Q: Helices that mix charged, polar and small nonpolar side chains pose a problem for a binder: how can it cover the greasy parts without leaving the polar ones unpaired?

A: That is the task on an HTH arsR-type domain-containing protein from Arthrobacter alpinus, approached here with a nanobody. All structures and binding changes are computed, not measured, and reflect how a predictive model judges each variant's interface.

Q: The target sequence is: MCCVDRLYAKGRMMNYMPRIIRTEDPAWSDLVEAAVQALGNSVRAGVVRFLRSRPEGATKAEIRASLNILSTTLNGALDVLESTGVIKPRLRSEQGRRAIVFTLDTARCDELQQAWLDYVSGN

The starting nanobody is: EVQLVESGGGLVQAGGSLRLSCVASGITVETSSLAWYRQPPGNERDWVATIFRKYTSYADSVKGRFTVSRDNAKNTLYLQMNSLEPEDTATYYCWDRHNGIWGQGTLVTVSS

Co-folded model of the target and the binder:
């Protein structure tokens, strides 16, 4: 998959998740764009929903098991969620093991959810 | 074997600039999902910036001051940090999420 395309008064390419042609709609802010990227896919939404119930976070293996999906599919979702700031990794040591645990940035996630709601409501 | 080696950290006064580098081997930076994270002393590691293909994204605290980029010919990821503040003091890490690899980090100290 690729995307997207677009942007442009200043020559900077912002997006190539491409399948909606986003014209020069002033209401389609960077925040609205990030909301669609982070939450506009069932796998990514599922990851967010799972992590909301786990403030301490979860490992990739735990997320994969909960959603019952392929590792490569989860990698793609985690790429986008991290790039939009919705999740962050943490290093945790438990029982002599170090593991990467992903936590949800709830304030960021709420911000993106509100931006999308505002957009679709005409505000 | 995937390796990420950061460099460019150091001591800088508030208002100054630094450019960090992360030289990668075992992956192709152009097609990888790479990020900068930072760990302030005594605190948890925080996301700073991500680059994936042509997409870039930034934490609100650094937006407008930091720029992530890469040089595909040198297989190197960069973080240009401008208008540095004491709150930017941290060890900065390059992260390859697909392989689960962190670099060793480079320390940035911003004095007032």
């Amino acid at each position: 998959m690729c995307c997207v395309d677009r942007l442009y008064a200043k020559g900077r390419m912002m997006n190539y998740m491409p399948r909606i042609i986003r014209t020069e709609d002033p209401a389609w802010s960077d925040l609205v764009e990030a909301a669609v990227q982070a939450l506009g896919n069932s796998v990514r939404a599922g990851v967010v929903r799972f992590l909301r119930s786990r403030p301490e976070g979860a490992t990739k293996a735990e997320i994969r098991a909960s959603l019952n999906i392929l590792s490569t599919t989860l990698n793609g979702a985690l790429d986008v969620l991290e790039s939009t700031g919705v999740i962050k990794p943490r290093l945790r040591s438990e029982q002599g093991r170090r593991a990467i645990v992903f936590t949800l940035d709830t304030a960021r996630c709420d911000e993106l959810q509100q931006a999308w709601l505002d957009y679709v409501s005409g505000n | 074997e995937v390796q990420l080696v950061e460099s460019g950290g150091g001591l800088v006064q508030a208002g100054g600039s630094l450019r960090l580098s992360c030289v990668a081997s075992g992956i192709t930076v152009e097609t990888s999902s790479l990020a900068w994270y930072r760990q302030p002393p005594g605190n948890e590691r925080d996301w700073v910036a991500t680059i994936f293909r042509k997409y870039t994204s930034y934490a609100d605290s650094v937006k407008g001051r930091f720029t992530v980029s890469r040089d595909n010919a040198k297989n190197t990821l960069y973080l240009q940090m401008n208008s540095l503040e004491p709150e930017d003091t941290a060890t900065y890490y390059c992260w390859d999420r697909h392989n689960g690899i962190w670099g060793q980090g480079t320390l940035v100290t911003v004095s007032s």

How are they compared with later variants?

A: The target stays fixed, and each step alters the incumbent, the best nanobody so far. Numbering runs sequentially along each chain, not by an antibody scheme. The starting design has no reliable docked position.

Q: What does Y to R at position 55, in CDR2, do?

A: The tyrosine has no dependable contacts to begin with. Predicted binding is reduced, and the start remains the incumbent. The arginine variant also fails to settle, so contacts offer no explanation.

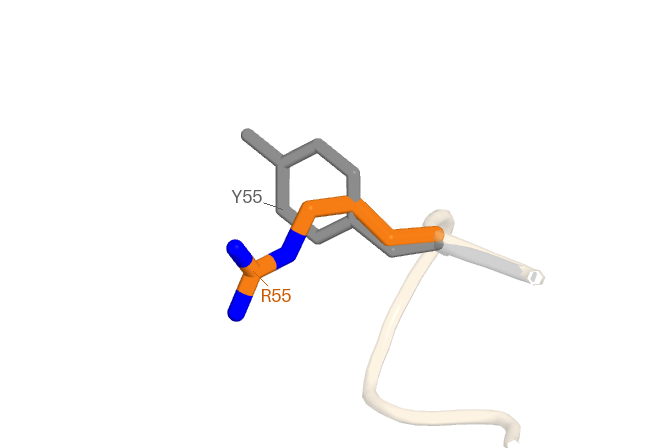
Y to R at position 55, with no target residue near enough to draw; close-ups show old side chains gray, new ones orange and target residues blue. Dashes in these pictures mark polar contacts in a single prediction; the discussion ignores those that don't recur across predictions.

Q: What about T to G at position 50, Y to F at 55 and S to G at 57?

A: None of these CDR2 residues has a known partner yet. The trio is predicted to boost binding and becomes the incumbent. A definite pose appears: F55 rests against target Q37, G57 makes a backbone-to-backbone hydrogen bond with target S83, and G50 grazes that serine. Removing bulk may let the surfaces meet, but no single substitution can take the credit.

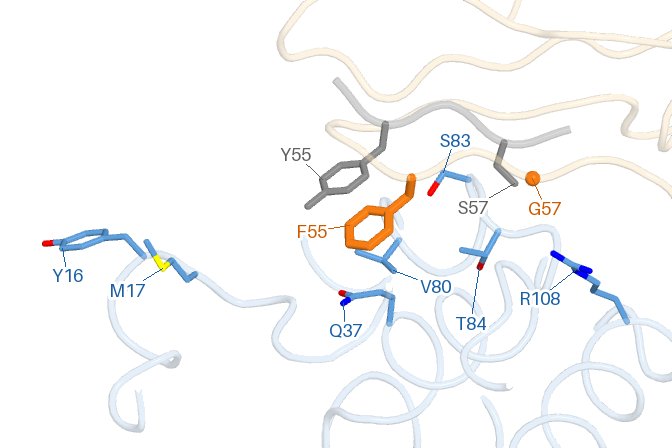
Y to F at position 55 and S to G at 57, near target Q37, V80, S83 and T84.

Q: And G to Q at position 57 with R to K at 97?

A: G57 bonds to the backbone of target S83. R97, in CDR3, forms a salt bridge with target D79, bonds to the N75 backbone and lies against L78 and E82. The pair is expected to be a much weaker binder and is dropped. No clear pose survives. Lysine may fail to reproduce arginine's spread of contacts, or glutamine may crowd the interface.

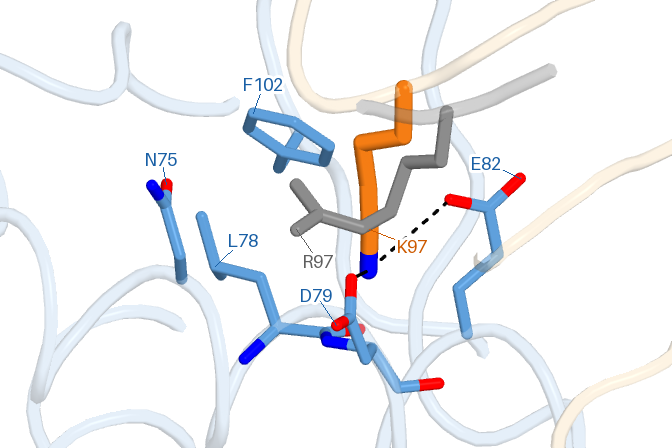
R to K at position 97, near target N75, L78, D79 and E82.

Q: How do I to Y at position 51, F to Y at 52 and F to M at 55 fare?

A: I51 brushes target S83, F52 covers target D79 and V80, and F55 meets target Q37. Predicted binding is essentially unchanged, so the incumbent stays. In a shifted pose, Y51 has no steady partner, Y52 keeps the same neighbours and M55 reaches target M14 and P18. Binder W47 trades target T84 and G85 for S83, so gains and losses may cancel.

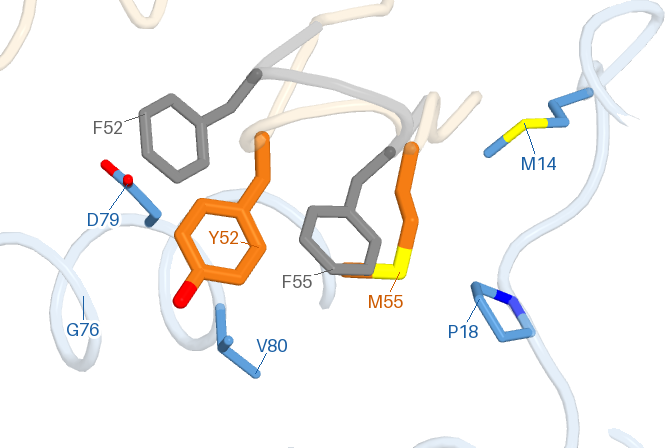
F to Y at position 52 and F to M at 55, near target M14, P18, D79 and V80.

Q: What follows from G to T at position 50?

A: The glycine only skims target S83. Restoring threonine is predicted to boost binding greatly, making a new incumbent. T50 hydrogen-bonds to target E82 and fits against E82 and S83, while a pose shift brings binder R45 onto target L91. Threonine probably fills a small gap and supplies a hydroxyl for the carboxylate.

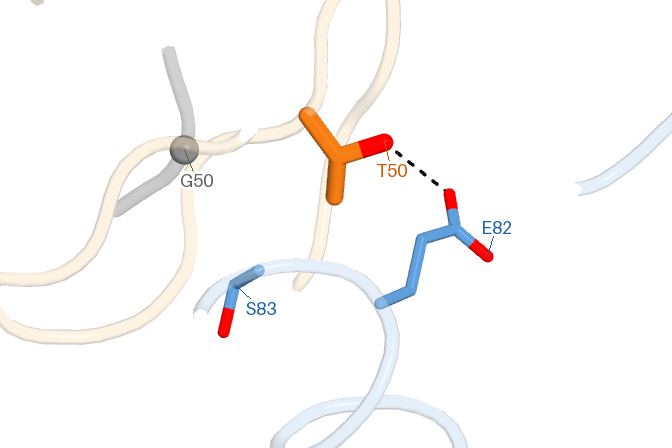
G to T at position 50, beside target E82 and S83.

Q: What about S to D at position 33, K to R at 54 and R to W at 97?

A: S33, in CDR1, hydrogen-bonds to target D79, K54 leans on target E33, and R97 engages target N75, L78 and D79. The set is predicted to be very harmful and is discarded. The pose becomes uncertain. Adding an acid near target D79 while removing its positive partner is a plausible cause, though neither change is isolated.

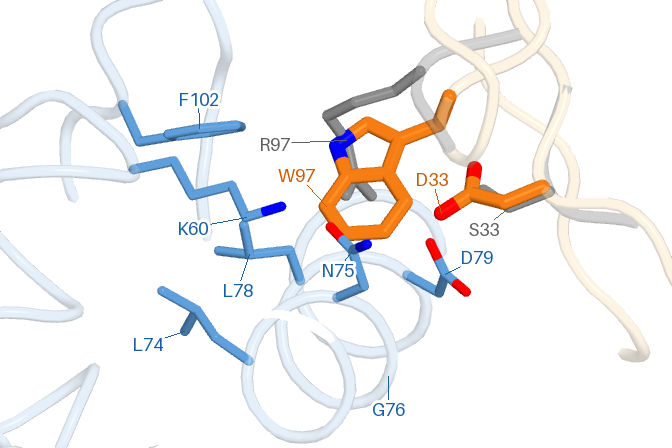
R to W at position 97 and S to D at 33, overlaid on the incumbent's pose near target N75, L78 and D79.

Q: And R to Q at position 53?

A: R53 hydrogen-bonds to target Q37 but sits near the like-charged target R44. The substitution is predicted to be harmless, without displacing the incumbent. Q53 makes no lasting contact, so losing the bond may be offset by relieving repulsion.

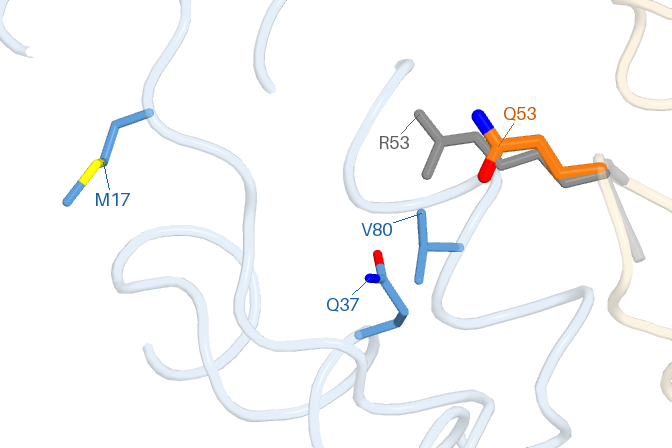
R to Q at position 53, near target M17, Q37 and V80.

Q: What does F to Y at position 55 do?

A: F55 now nestles among target E33, A34, Q37, S83 and T84. The variant is predicted to bind far more weakly and is rejected. The pose moves, with Y55 touching target Y16 and S83 and bonding to the S83 backbone, while binder R45 leaves target L91. The original niche apparently cannot accommodate the extra hydroxyl.

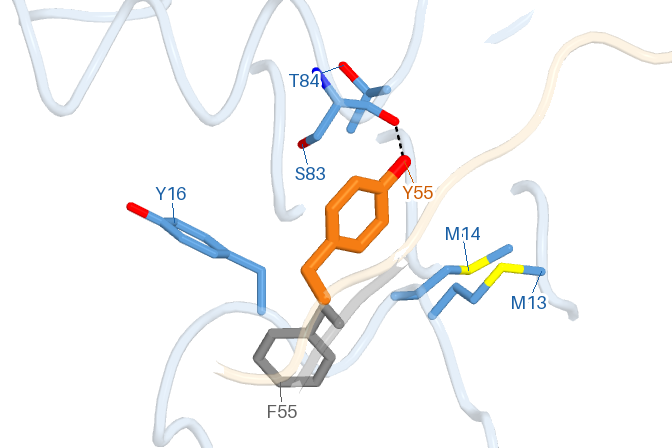
F to Y at position 55, near target M13, M14, Y16, S83 and T84.

Q: What about T to N at position 50?

A: T50 bonds to target E82 and sits against S83. Predicted binding is sharply reduced, and threonine stays. The asparagine variant has no dependable pose. Its amide can donate hydrogen bonds too, so threonine's compact shape probably matters.

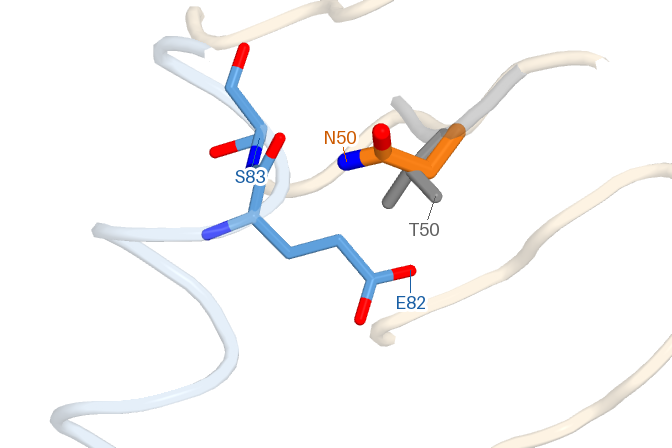
T to N at position 50, overlaid on the incumbent's pose beside target E82 and S83.

Q: And T to S at position 28 with G to E at 100?

A: Neither T28 in CDR1 nor G100 in CDR3 touches the target consistently. Predicted binding stays about level, and the incumbent holds. The replacements make no steady contacts either, which probably explains the indifference.

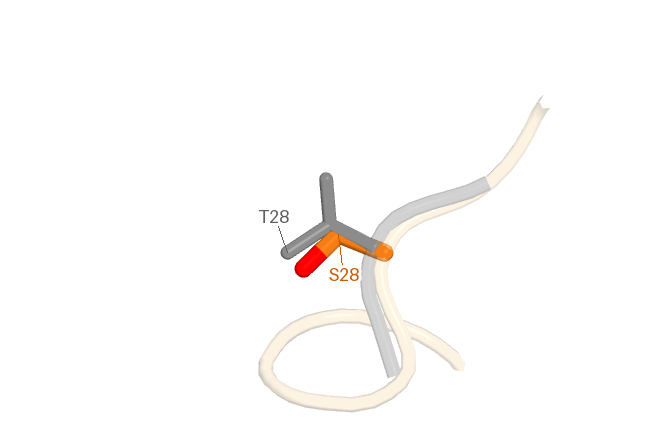
T to S at position 28, with no target residue near enough to draw.

Q: How does F to Y at both positions 52 and 55 fare?

A: F52 lies over target D79 and V80, and F55 occupies its niche by target A34. Together they are predicted to diminish binding severely and are not kept. No firm pose emerges. Y55 is the likelier cause, since it is damaging alone, whereas Y52 appears in an earlier neutral combination.

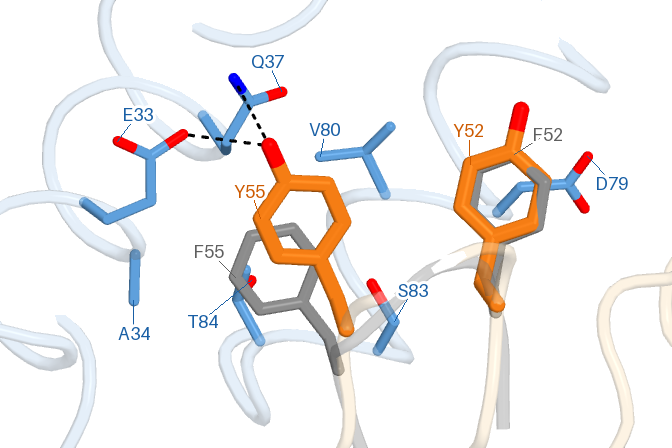
F to Y at positions 52 and 55, near target A34, Q37, D79, V80 and T84.

Q: What about T to L at position 50, K to R at 54 and R to M at 97?

A: T50 bonds to target E82, K54 touches target E33, and R97 pairs with target D79. A much weaker binder is expected, so the incumbent stands. The docking is unresolved. Leucine and methionine cannot replace the polar bonds to those carboxylates at 82 and 79, a likely but shared cause.

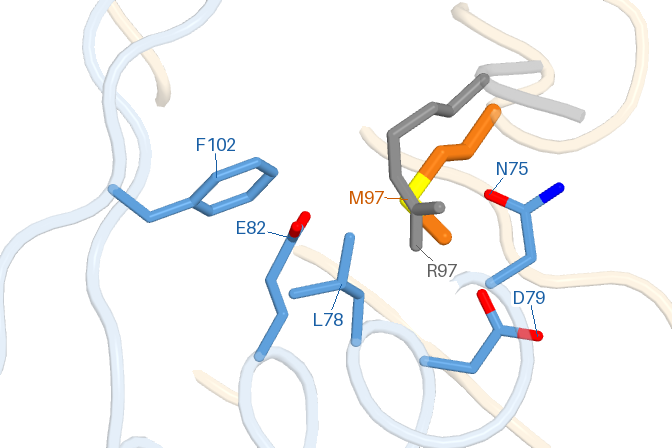
R to M at position 97, overlaid on the incumbent's pose near target N75, L78, D79 and E82.

Q: And T to N at position 50, R to E at 53 and Y to F at 58?

A: T50 bonds to target E82, R53 to target Q37, and the backbone of Y58 to target K88. The combination is predicted to be strongly harmful and is set aside. It lacks a credible pose. N50 alone has that effect, so little can be inferred about the other two.

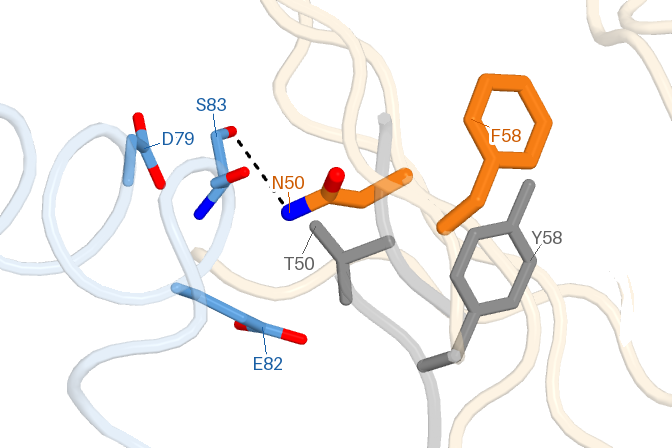
T to N at position 50 and Y to F at 58, near target D79, E82 and S83.

Q: What follows from F to Y at position 55 with G to L at 57?

A: F55 fills its niche, and G57 bonds to the backbone of target S83. Predicted binding is greatly reduced, leaving the incumbent in place. The nanobody finds no settled position. Y55 could account for this, although leucine may add crowding.

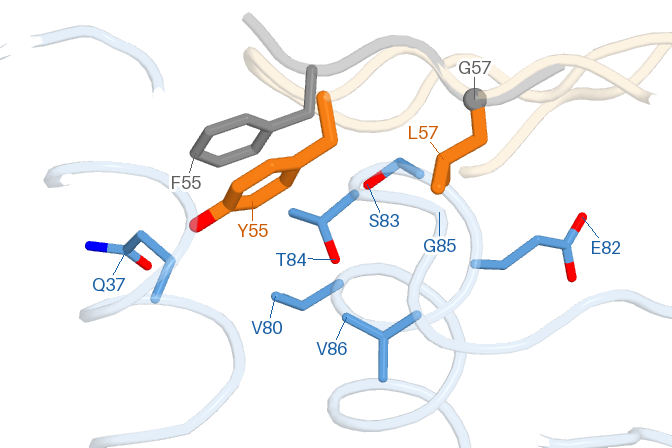
F to Y at position 55 and G to L at 57, overlaid on the incumbent's pose near target Q37, S83, T84 and G85.

Q: What about G to S at position 57 with H to K at 98?

A: G57 has that backbone bond, while H98, in CDR3, touches target N75 and hydrogen-bonds to D79. The pair is predicted to bind more tightly and becomes the incumbent. S57 bonds to the backbone of target E82 and rests on S83. K98 hardly reaches target N75, and binder S33 loses its bond to target D79. Serine's fit or lysine's charge near an acidic surface may help, but their effects cannot be separated.

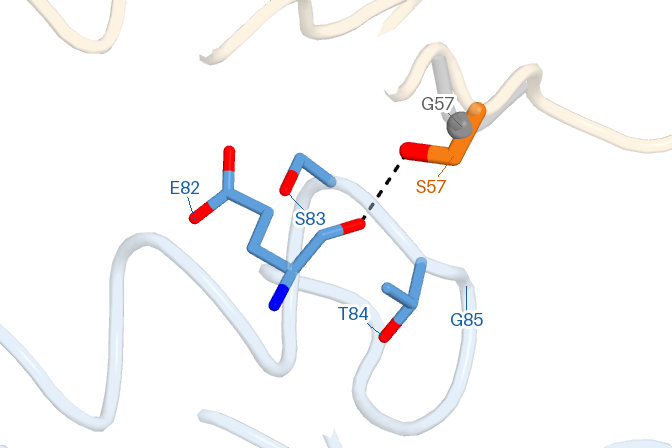
G to S at position 57, near target E82, S83, T84 and G85.

Q: And F to Q at position 52?

A: F52 covers target D79 and V80. The substitution is predicted to diminish binding greatly and is rejected. Q52 still touches target D79 and gains a hydrogen bond to S83, but leaves V80, and binder R97 loses its bond to target N75. The new bond apparently cannot repay the lost aromatic packing.

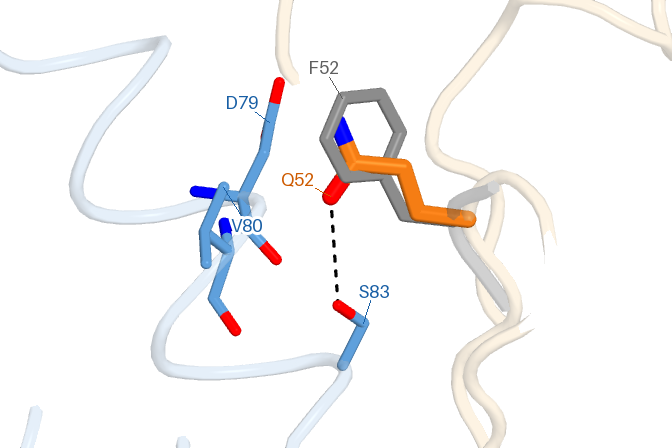
F to Q at position 52, near target D79, V80 and S83.

Q: How do I to V at position 51, F to S at 55 and S to D at 57 fare?

A: I51 grazes target S83, F55 fills its niche, and S57 bonds to the backbone of target E82. The variant is expected to be a far weaker binder and is dropped. Its placement is uncertain. Serine may leave the niche empty, and aspartate may repel target E82.

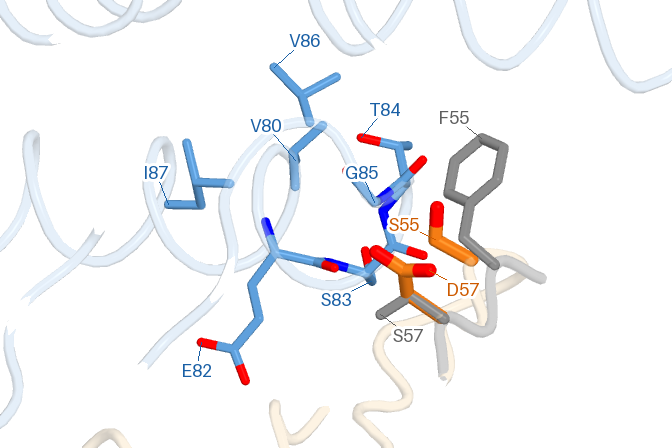
F to S at position 55 and S to D at 57, overlaid on the incumbent's pose near target E82, S83 and T84.

Q: What about I to P at position 51 with R to H at 97?

A: I51 has little contact beyond a brush with target S83, while R97 holds target N75, L78 and D79. Predicted binding is heavily reduced, and the incumbent remains. No convincing pose forms. Proline may distort the binder's backbone, and histidine is shorter than arginine and mostly uncharged.

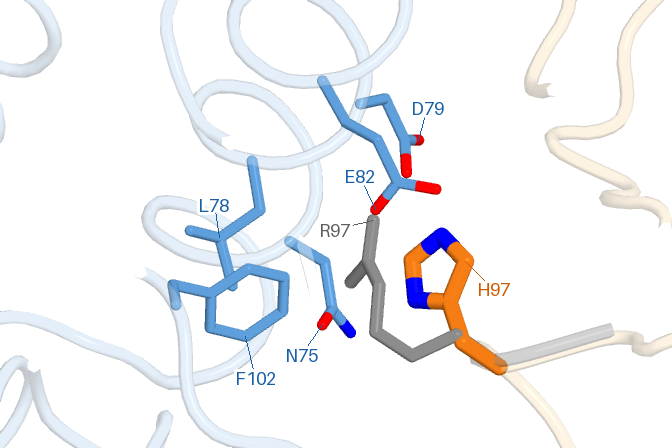
R to H at position 97, overlaid on the incumbent's pose near target N75, L78, D79 and E82.

Q: Which design is best overall?

A: It is this incumbent: EVQLVESGGGLVQAGGSLRLSCVASGITVETSSLAWYRQPPGNERDWVATIFRKFTSYADSVKGRFTVSRDNAKNTLYLQMNSLEPEDTATYYCWDRKNGIWGQGTLVTVSS

It is predicted to bind far more tightly than the start, with a confidently modelled interface. Because T50 and S57 are restored along the way, it differs only by Y to F at position 55 and H to K at 98.

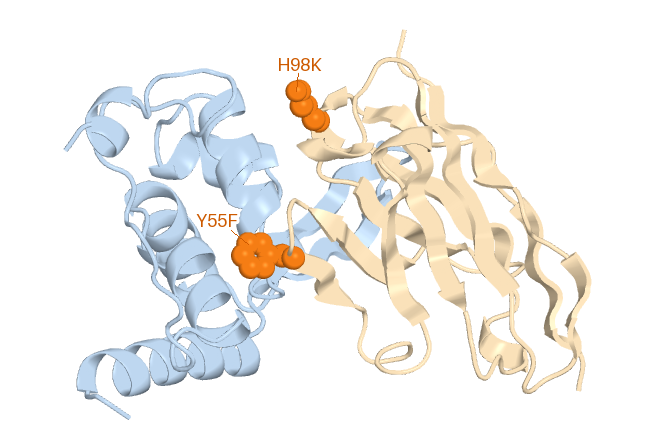
The whole final complex, with the target pale blue, the binder pale orange and side chains that differ from the start as orange spheres.

Q: What does this target want from a binder?

A: The predictions favor phenylalanine at binder position 55, among target E33, A34, Q37, S83 and T84, and an aromatic ring at 52 over target D79 and V80. They favor threonine at 50 for target E82 and a small residue at 57. Arginine at 97 appears to suit target D79, although it is only ever replaced alongside other substitutions. The binder's framework extends the interface, with W47 on target K88 and P89, and R45 and W102 on target L91.

Binder positions 28, 53 and 100 tolerate some change. The predictions argue against tyrosine at 55, asparagine at 50 and glutamine at 52 and, less directly, against bulk at 57 or new acids facing target D79 and E82.